# Reading a minibinder interface on the dethiobiotin synthetase BioD

## The target and its site

The target was BioD, the ATP-dependent dethiobiotin synthetase, from a member of the Pirellulaceae; the chain used may be one domain of the protein. BioD enzymes catalyze a late step in biotin synthesis, closing the ring of dethiobiotin.

Target sequence: MKLTFVSGTGTDVGKTYVTAQLALSLARRGVRAGVYKPVASGCIGTDTNSSERISSDADQLTAALQRPVDPDLICPQRFLAPLAPDEAARQEGRRVDPDLLFEGAKRWATECEHLLVEGAGGLFSPIADELLNLDLFLKLRTDPEFETELVLVAPNRLGVIHETLATVRAAIAQSAAIDRIYLTATQPQSDQSGQTNAAQLRHWLPEQKIVTVDWNGTVE

The binder was a helical minibinder of 87 residues.

Starting binder sequence: MKEEEVKKIEEIAEEVEEVLPEEDKEEFREVMEEVMEIFEEVDDEDVELVRKYLYGHLTNLYSGIMNVKQLRKVVRRLKRVMEKKRQ

Predicted starting complex, target first:
């Protein structure tokens, strides 16, 4: 099964939008896509039943599949506080289940041909106690069931050059090559840097595939 | 606070309405009335989270990822969850 891990340089960089658009693109090409959010925080709901908790990211991914799928297959771990998942879980007296992060992806093996996995926060953000998003990707990459790729979403605004270079270089140091970077508009009107960031990133990362995504643009 | 968050919703809703097919505009306006009912009842501590949630779905409607009937379902589910939270 093909697996695309969609990570970011940080929070609110466009990961959910890129993931949703990739799912639509796969469907247009006749590929049965899956979408998986291993853990979500900042959910809306009550303490009494976590399966009823609303995740904005999970709901957007669900809409992009355009077919009915079990919500627990899409996002099995949901926490209320708008914090990193490990801290959000601790505030509820719980822990992110690290084995379920991985096993939740394997549950898709009979449900799709290409799984899109959306990380929580940036590539080097905690996703569970003592576990970064990168560590989850590396574990998925070692599983022979998956043919993996790692995608980085970066926000096309002032500061993106530093954030992207730091993330890419740190990932290389951990033997995790970035297969491509999506440089995403984060608002309808870009700041002045938004006109030059792509060229600057290509200058500093000449071997790196970089794809620009306009506000509400399609992603292939 | 609440007024500023509601204004953000109203602004994106205007943009969405402009791009919708004429046959969907009345249903969209009805859904937006339900959205405003949610904001009338939401506690101040939840306002920003609810606005972010709804703004994301309105952006998806603008970009064609979802349609007005799907938005109505999202809004009604949110309303039900918010009612349970207040009990």
């Amino acid at each position: 099964m093909k697996l695309t891990f969609v990570s970011g340089t940080g929070t609110d960089v466009g990961k959910t939008y890129v993931t949703a658009q990739l799912a639509l693109s796969l469907a247009r090409r006749g590929v049965r896509a899956g979408v998986y959010k291993p853990v979500a925080s900042g959910c809306i709901g009550t303490d009494t039943n976590s399966s009823e908790r609303i995740s904005s990211d999970a709901d957007q991914l669900t809409a992009a599949l355009q077919r009915p799928v079990d919500p627990d297959l899409i996002c099995p771990q949901r926490f209320l506080a708008p914090l990193a998942p490990d801290e959000a879980a601790r505030q509820e007296g719980r822990r992110v289940d690290p084995d379920l992060l991985f096993e939740g992806a394997k549950r898709w093996a009979t449900e799709c041909e290409h799984l899109l996995v959306e990380g929580a926060g940036g590539l080097f953000s905690p996703i569970a106690d003592e576990l970064l998003n990168l560590d989850l990707f590396l574990k998925l990459r070692t599983d022979p069931e998956f043919e993996t790729e790692l995608v980085l979403v970066a926000p096309n605004r002032l500061g993106v050059i530093h954030e992207t270079l730091a993330t890419v270089r740190a990932a290389i140091a951990q033997s995790a090559a970035i297969d491509r970077i999506y440089l995403t508009a984060t608002q309808p009107q870009s700041d002045q840097s938004g006109q030059t960031n792509a060229a600057q990133l290509r200058h500093w990362l000449p071997e790196q595939k970089i794809v620009t995504v306009d506000w509400n643009g399609t992603v292939e | 606070m609440k007024e500023e968050e509601v204004k953000k919703i109203e602004e994106i809703a205007e943009e969405v309405e402009e791009v919708l097919p004429e046959e969907d505009k009345e249903e969209f306006r009805e859904v937006m009335e339900e959205v405003m009912e949610i904001f009338e009842e939401v506690d101040d501590e939840d306002v920003e989270l609810v606005r972010k949630y709804l703004y994301g779905h309105l952006t998806n409607l603008y970009s064609g990822i979802m349609n007005v009937k799907q938005l109505r379902k999202v809004v009604r589910r949110l309303k039900r969850v918010m009612e349970k939270k207040r009990q």

Structures and outcomes alike were computed: each verdict below is a structure prediction model's opinion of the interface, and nothing was measured at the bench.

The site on the target combined helix and loop. One helix offered Tyr17, Ala20, Gln21 and Leu24, and another offered Ser56, Asp59, Gln60, Ala63 and Ala64. Between them ran loops with a greasy patch at Ile44 and Ile54, an acidic residue at Glu52, and a separate edge at Trp215 and Asn216.

The binder met this surface mainly with its third and fourth helices. From helix 3, Leu49 and Tyr53 covered the Ile44 patch, while His57 and Asn60 faced Asp59 and Gln60. Ile65, in the loop after it, rested against Tyr17, Leu24 and Ala64. From helix 4, Leu78 and Val81 returned to Ile44, and Arg77 and Lys84 paired with the acids Asp59 and Glu52. Each round below was judged against the best design so far, the reference.

## The Ile44 loop and the Trp215 edge

The first round tested L49K. Introduced into this binder, it was predicted to be a neutral change for binding, and the reference stayed as it was. Leu49 sat on helix 3 against the target's Gly42 and Ile44. Lys49 kept both contacts, and its side chain added hydrogen bonds to the backbone of Cys43 and Leu80. Lysine's long hydrocarbon stem probably stood in for the leucine, with the new polar contacts offsetting the cost of placing a charge there.

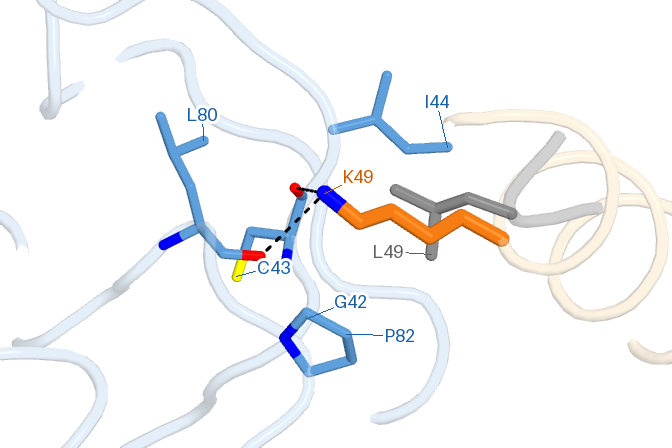
Close-up of L49K, with the old side chain in gray, the new one in orange and target residues Gly42, Cys43, Ile44, Leu80 and Pro82 in blue. The close-ups each come from a single predicted structure, whose polar contacts are dashed; the discussion ignores those that don't recur across predictions.

The next round paired Y62F/V81A. With both swaps made, recognition of the target was predicted to continue unaltered, so neither was carried forward. On helix 3, Phe62 held the same contact with the target's Asn216 that Tyr62 had made, which suggests that the tyrosine's hydroxyl added little. On helix 4, Ala81 was too short to keep Val81's hold on Ile44 and only grazed Ile54. Elsewhere, the binder's Tyr55 reached Trp215 and its Thr59 reached Tyr17. Because the swaps came together, their separate effects remain unknown.

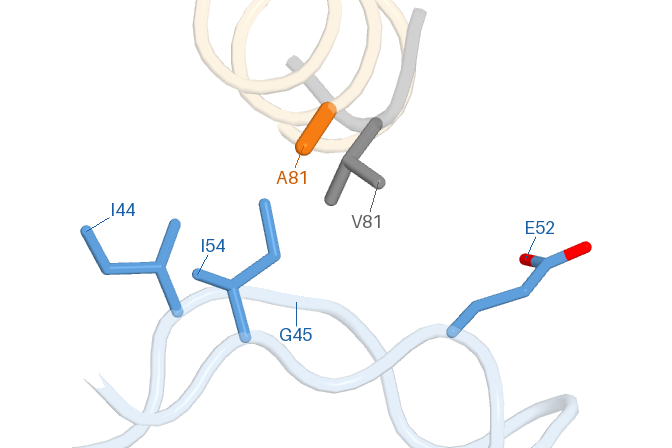
Close-up of V81A beside target residues Ile44, Gly45, Glu52 and Ile54.

Then came L78F, on helix 4. Relative to the reference, predicted binding persisted unchanged, and Leu78 was retained. Leu78 had touched the target's Ile44; the larger Phe78 touched Ile54 as well. The binder's Ile65 and Met66 also gained Ala20 and Ala63, while Leu49 let go of Gly42. The ring seems to have fitted the greasy patch without improving on leucine.

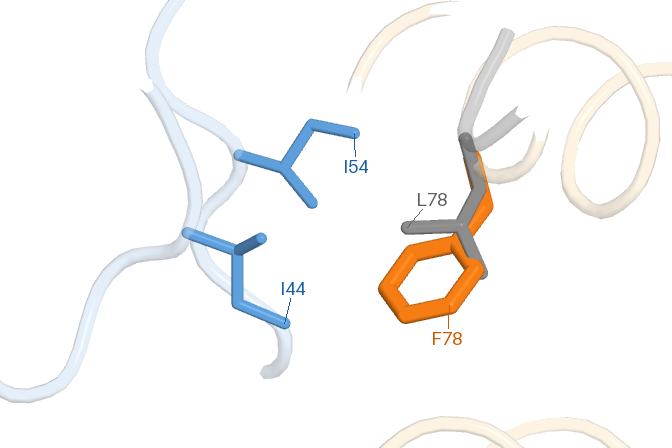
Close-up of L78F beside target residues Ile44 and Ile54.

## The Gln60 and Asp59 helix

The following round joined N60Q/S63Y on helix 3. Carrying both, the complex was predicted to be as stable as the reference, which did not change. Asn60 had rested on the target's Gln60, and the longer Gln60 of the binder did so too while adding a hydrogen bond to it. Ser63 had touched only Asn216; Tyr63 spread across Tyr17, Trp215 and Asn216. The binder's Tyr53 also picked up Ser55. These extra contacts brought no predicted gain, and the contacts themselves don't show why.

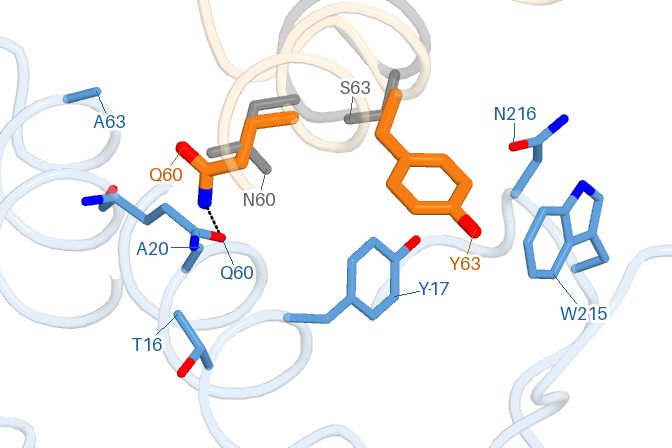
Close-up of N60Q/S63Y beside target residues Thr16, Tyr17, Ala20, Gln60, Ala63, Trp215 and Asn216.

R77K was a like-for-like swap of charge on helix 4. Here predicted binding held steady, and Arg77 stayed in the reference. Arg77 had lain against the target's Ile54 and formed a salt bridge with Asp59, with the target's Arg78 uncomfortably near. Lys77 preserved the contact and the salt bridge, and the close approach to Arg78 was no longer seen. Keeping the positive charge probably explains why so little changed.

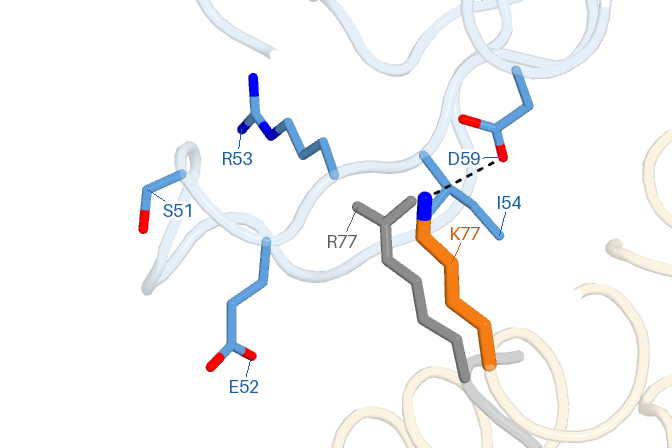
Close-up of R77K beside target residues Ser51, Glu52, Arg53, Ile54 and Asp59.

## The Ile44 and Ile54 patch

V50A trimmed a helix 3 residue at the margin of the patch. The annotation was affinity-neutral, again as a prediction, and Val50 was kept. Val50 had made only a glancing contact with the target's Ile44, and Ala50 made no lasting one. The binder's Met82 moved onto Ile44, while Leu49 lost Gly42. With so little contact at stake, a small change in size would be expected to matter little.

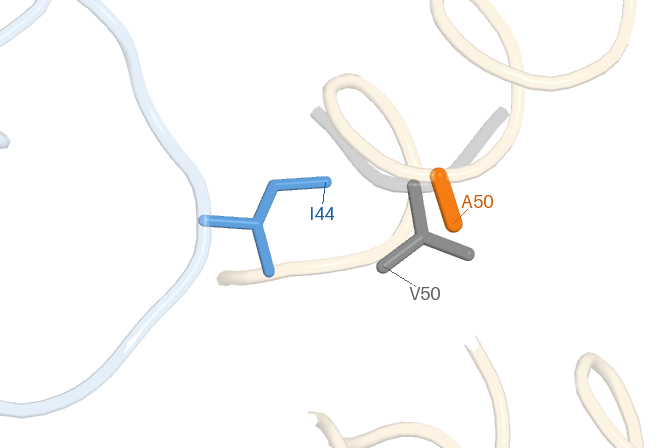
Close-up of V50A beside target residue Ile44.

Y53F removed a single hydroxyl from the middle of helix 3. Introduced into this binder, it was predicted to be neutral for binding, and the reference kept its tyrosine. Tyr53 had covered the target's Ile44, Ile54 and Ser56 and had both touched and hydrogen-bonded Asp59. Phe53 held the first three and lost Asp59. The aromatic ring therefore appears to have done most of the work here, with the hydrogen bond dispensable in this background.

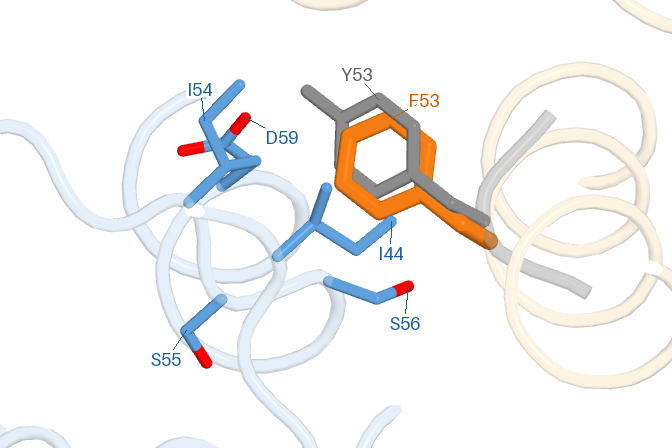
Close-up of Y53F beside target residues Ile44, Ile54, Ser55, Ser56 and Asp59.

V81F enlarged the helix 4 residue that faced the same patch. With this swap made, recognition of the target was predicted to deteriorate, and it was dropped. Val81 had nestled against the target's Ile44 and Ile54, whereas Phe81 could not be placed with confidence, so its contacts can't be read. The likeliest reason is size: the space that held valine, and that alanine had left partly empty, may not admit a bulky ring.

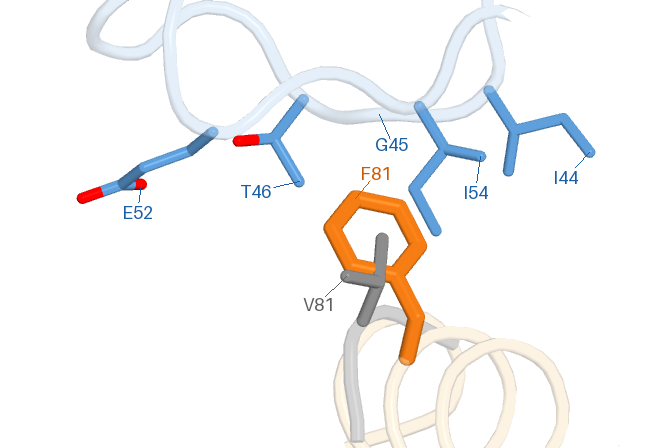
Close-up of V81F beside target residues Ile44, Gly45, Thr46, Glu52 and Ile54.

## The turn between helices 3 and 4

The next round combined S63G/V74L, on either side of the turn. Relative to the reference, predicted binding improved, and the pair became the new reference. At the end of helix 3, Ser63 had touched the target's Asn216; Gly63 had no side chain to do so, but its backbone hydrogen-bonded Gln21. On helix 4, Val74 had made no steady contact, while the longer Leu74 reached Asp59. The loop residues Ile65 and Met66 gained Ala20 and Ala63. A closer fit around the turn may explain the gain, but the two swaps were never separated, so neither can claim it.

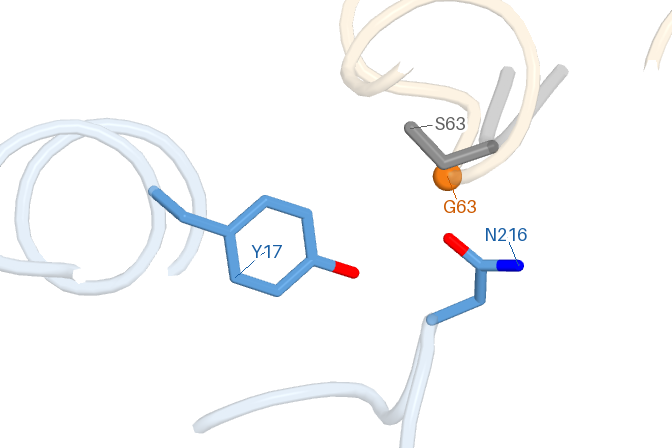
Close-up of S63G beside target residues Tyr17 and Asn216.

With that pair in place, R77N revisited helix 4. Carrying it, the complex was predicted to be as stable as the new reference, which still kept Arg77. The shorter, uncharged Asn77 lost the salt bridge to the target's Asp59 and merely brushed Ile54. Since lysine had also been neutral here, the positive charge seems tolerated rather than required.

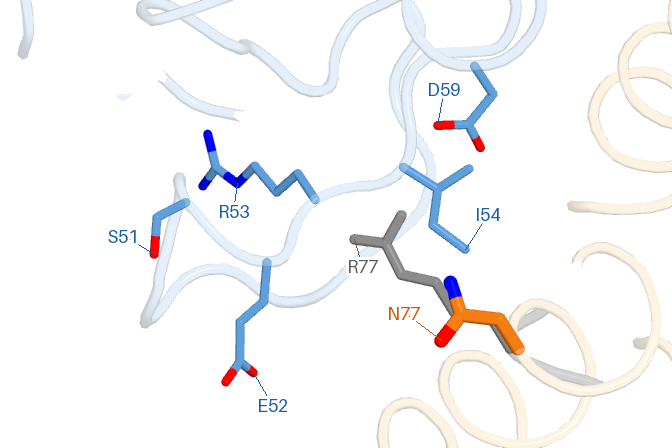
Close-up of R77N beside target residues Ser51, Glu52, Arg53, Ile54 and Asp59.

## The Trp215 edge and the length of helix 3

I12V changed a helix 1 residue at the rim. Here predicted binding stayed level, and the swap was not kept. Ile12 had only skimmed the target's Trp215, and the slightly smaller Val12 lost even that. The binder's Tyr55 took up contact with Trp215, while Leu78 gave up Ile54. A minor contact at the rim was probably too weak to sway the prediction.

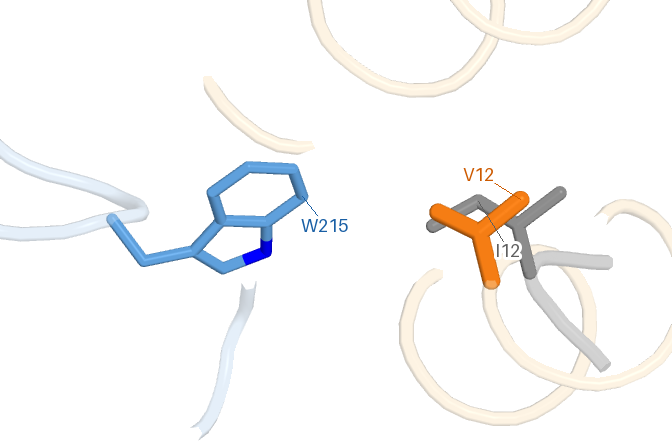
Close-up of I12V beside target residue Trp215.

Y53F/T59Y came next, both on helix 3. The annotation was affinity-reducing, as a prediction, and the reference was left alone. Phe53 once more kept the target's Ile44, Ile54 and Ser56 but lost Asp59. Thr59 had barely met Trp215 and Asn216, whereas Tyr59 lay against Tyr17 and Trp215. Y53F alone had been neutral in the earlier background, so suspicion falls on the bulky Tyr59 or on the combination; T59Y was not tested alone. Its added aromatic contacts clearly did not guarantee a better prediction.

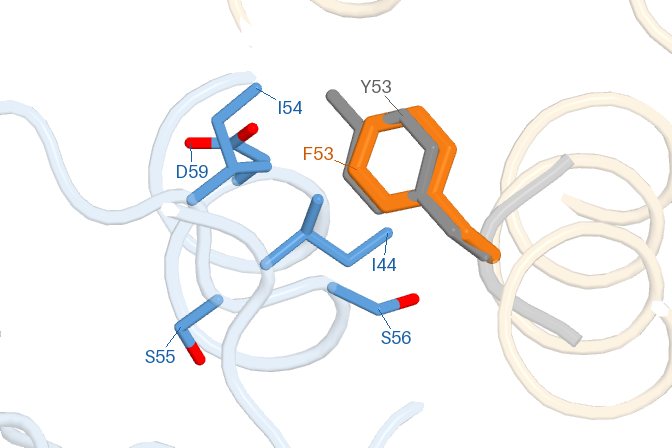
Close-up of Y53F beside target residues Ile44, Ile54, Ser55, Ser56 and Asp59.

V50I returned to the margin of the patch. Introduced into this binder, it was predicted to be a neutral change for binding, so Val50 remained. Ile50 made fuller contact with the target's Ile44, but Gly63 lost its backbone hydrogen bond to Gln21. Gain and loss may have cancelled, though the contacts cannot prove it.

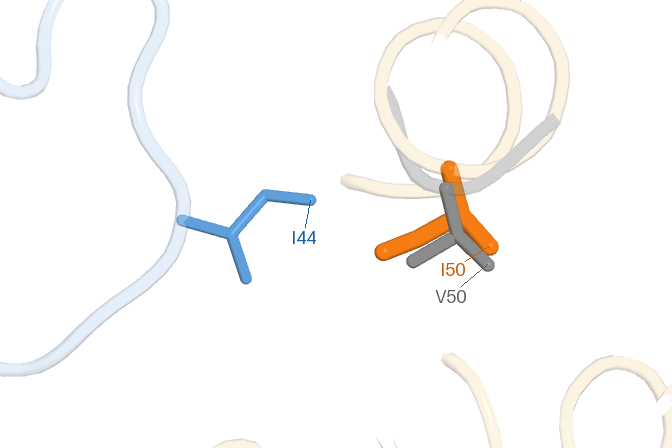
Close-up of V50I beside target residue Ile44.

## The Gln60 face of helix 3

H57L replaced a polar ring with a greasy side chain. With this swap made, recognition of the target was predicted to improve by a large margin, and Leu57 entered the reference. His57 had rested on the target's Asp59 and Gln60, while Leu57 barely met Gln60. Nearby, the binder's Asn60 shifted its hydrogen bond from the side chain of the target's Gln60 to its backbone, and Ile65 gained Ala63. The direct contacts shrank, so they don't explain a gain this large; relief from burying a polar histidine is possible, but unproven.

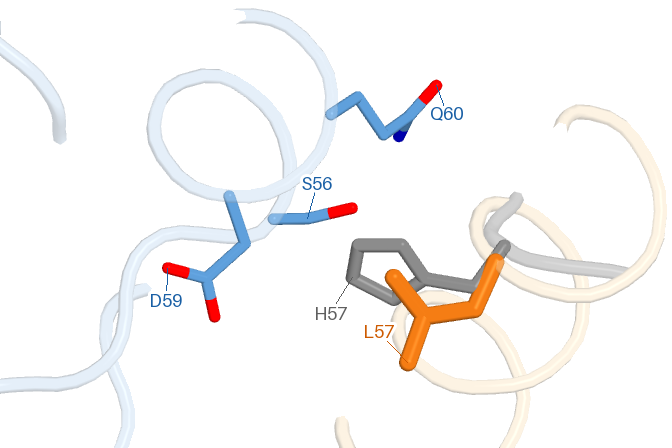
Close-up of H57L beside target residues Ser56, Asp59 and Gln60.

N60S then shortened the neighboring polar residue. Relative to the reference with Leu57, predicted binding improved, and Ser60 was carried forward. Asn60 had touched the target's Gln60 and hydrogen-bonded its backbone. Ser60 kept the contact and bonded the side chain instead. The binder's Tyr53 gained Ser55 and a hydrogen bond from its own backbone to Ser56, while Val81 lost Ile54. A smaller polar residue may have let helix 3 settle closer.

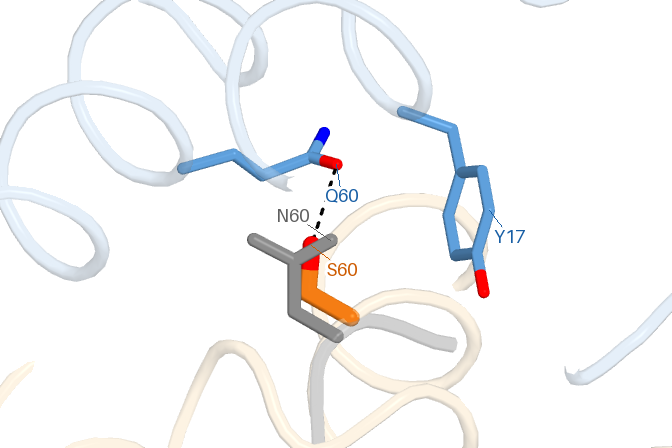
Close-up of N60S beside target residues Tyr17 and Gln60.

That design was the overall best, predicted to be far better than the start. It carried H57L, N60S, S63G and V74L.

Final binder sequence: MKEEEVKKIEEIAEEVEEVLPEEDKEEFREVMEEVMEIFEEVDDEDVELVRKYLYGLLTSLYGGIMNVKQLRKLVRRLKRVMEKKRQ

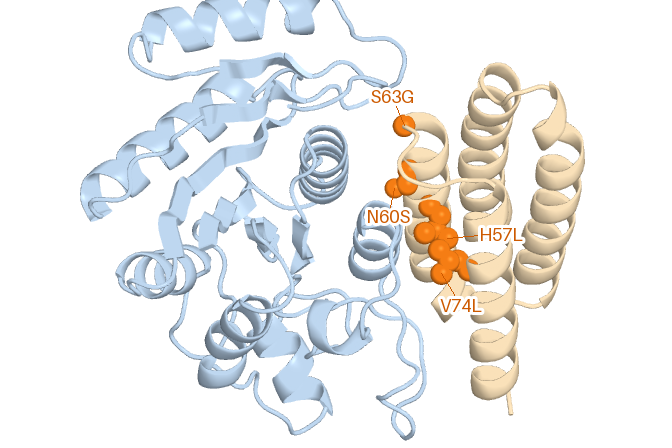
The whole final complex, with the target in pale blue, the binder in pale orange and the side chains that differ from the start as orange spheres.

## What this target wants from a binder

The predictions favor a greasy core over the target's Ile44 and Ile54, built from the binder's Leu49, Tyr53, Leu78 and Val81. Position 53 wants an aromatic ring, with the hydroxyl optional when changed alone. Positions 49 and 78 accepted lysine and phenylalanine respectively, without gain. Position 81 suits a small or medium side chain; phenylalanine there is best avoided.

Along the Gln60 face, leucine at 57 brought the largest predicted gain, and a short polar serine at 60 added to it. Around the turn, glycine at 63 with leucine at 74 was favored as a pair, their shares unknown. Position 77 tolerated arginine, lysine or asparagine, so a salt bridge to Asp59 is not worth great sacrifice.

Ile65 and Met66, against the target's helices, and Lys84, paired with Glu52, appear in the final interface but were never varied, so their importance is only presumed. Near Trp215, added aromatic bulk deserves caution: tyrosine at 63 came with no gain, and tyrosine at 59 with a predicted loss, each alongside another swap. More contact was not, by itself, a reliable sign of a better design.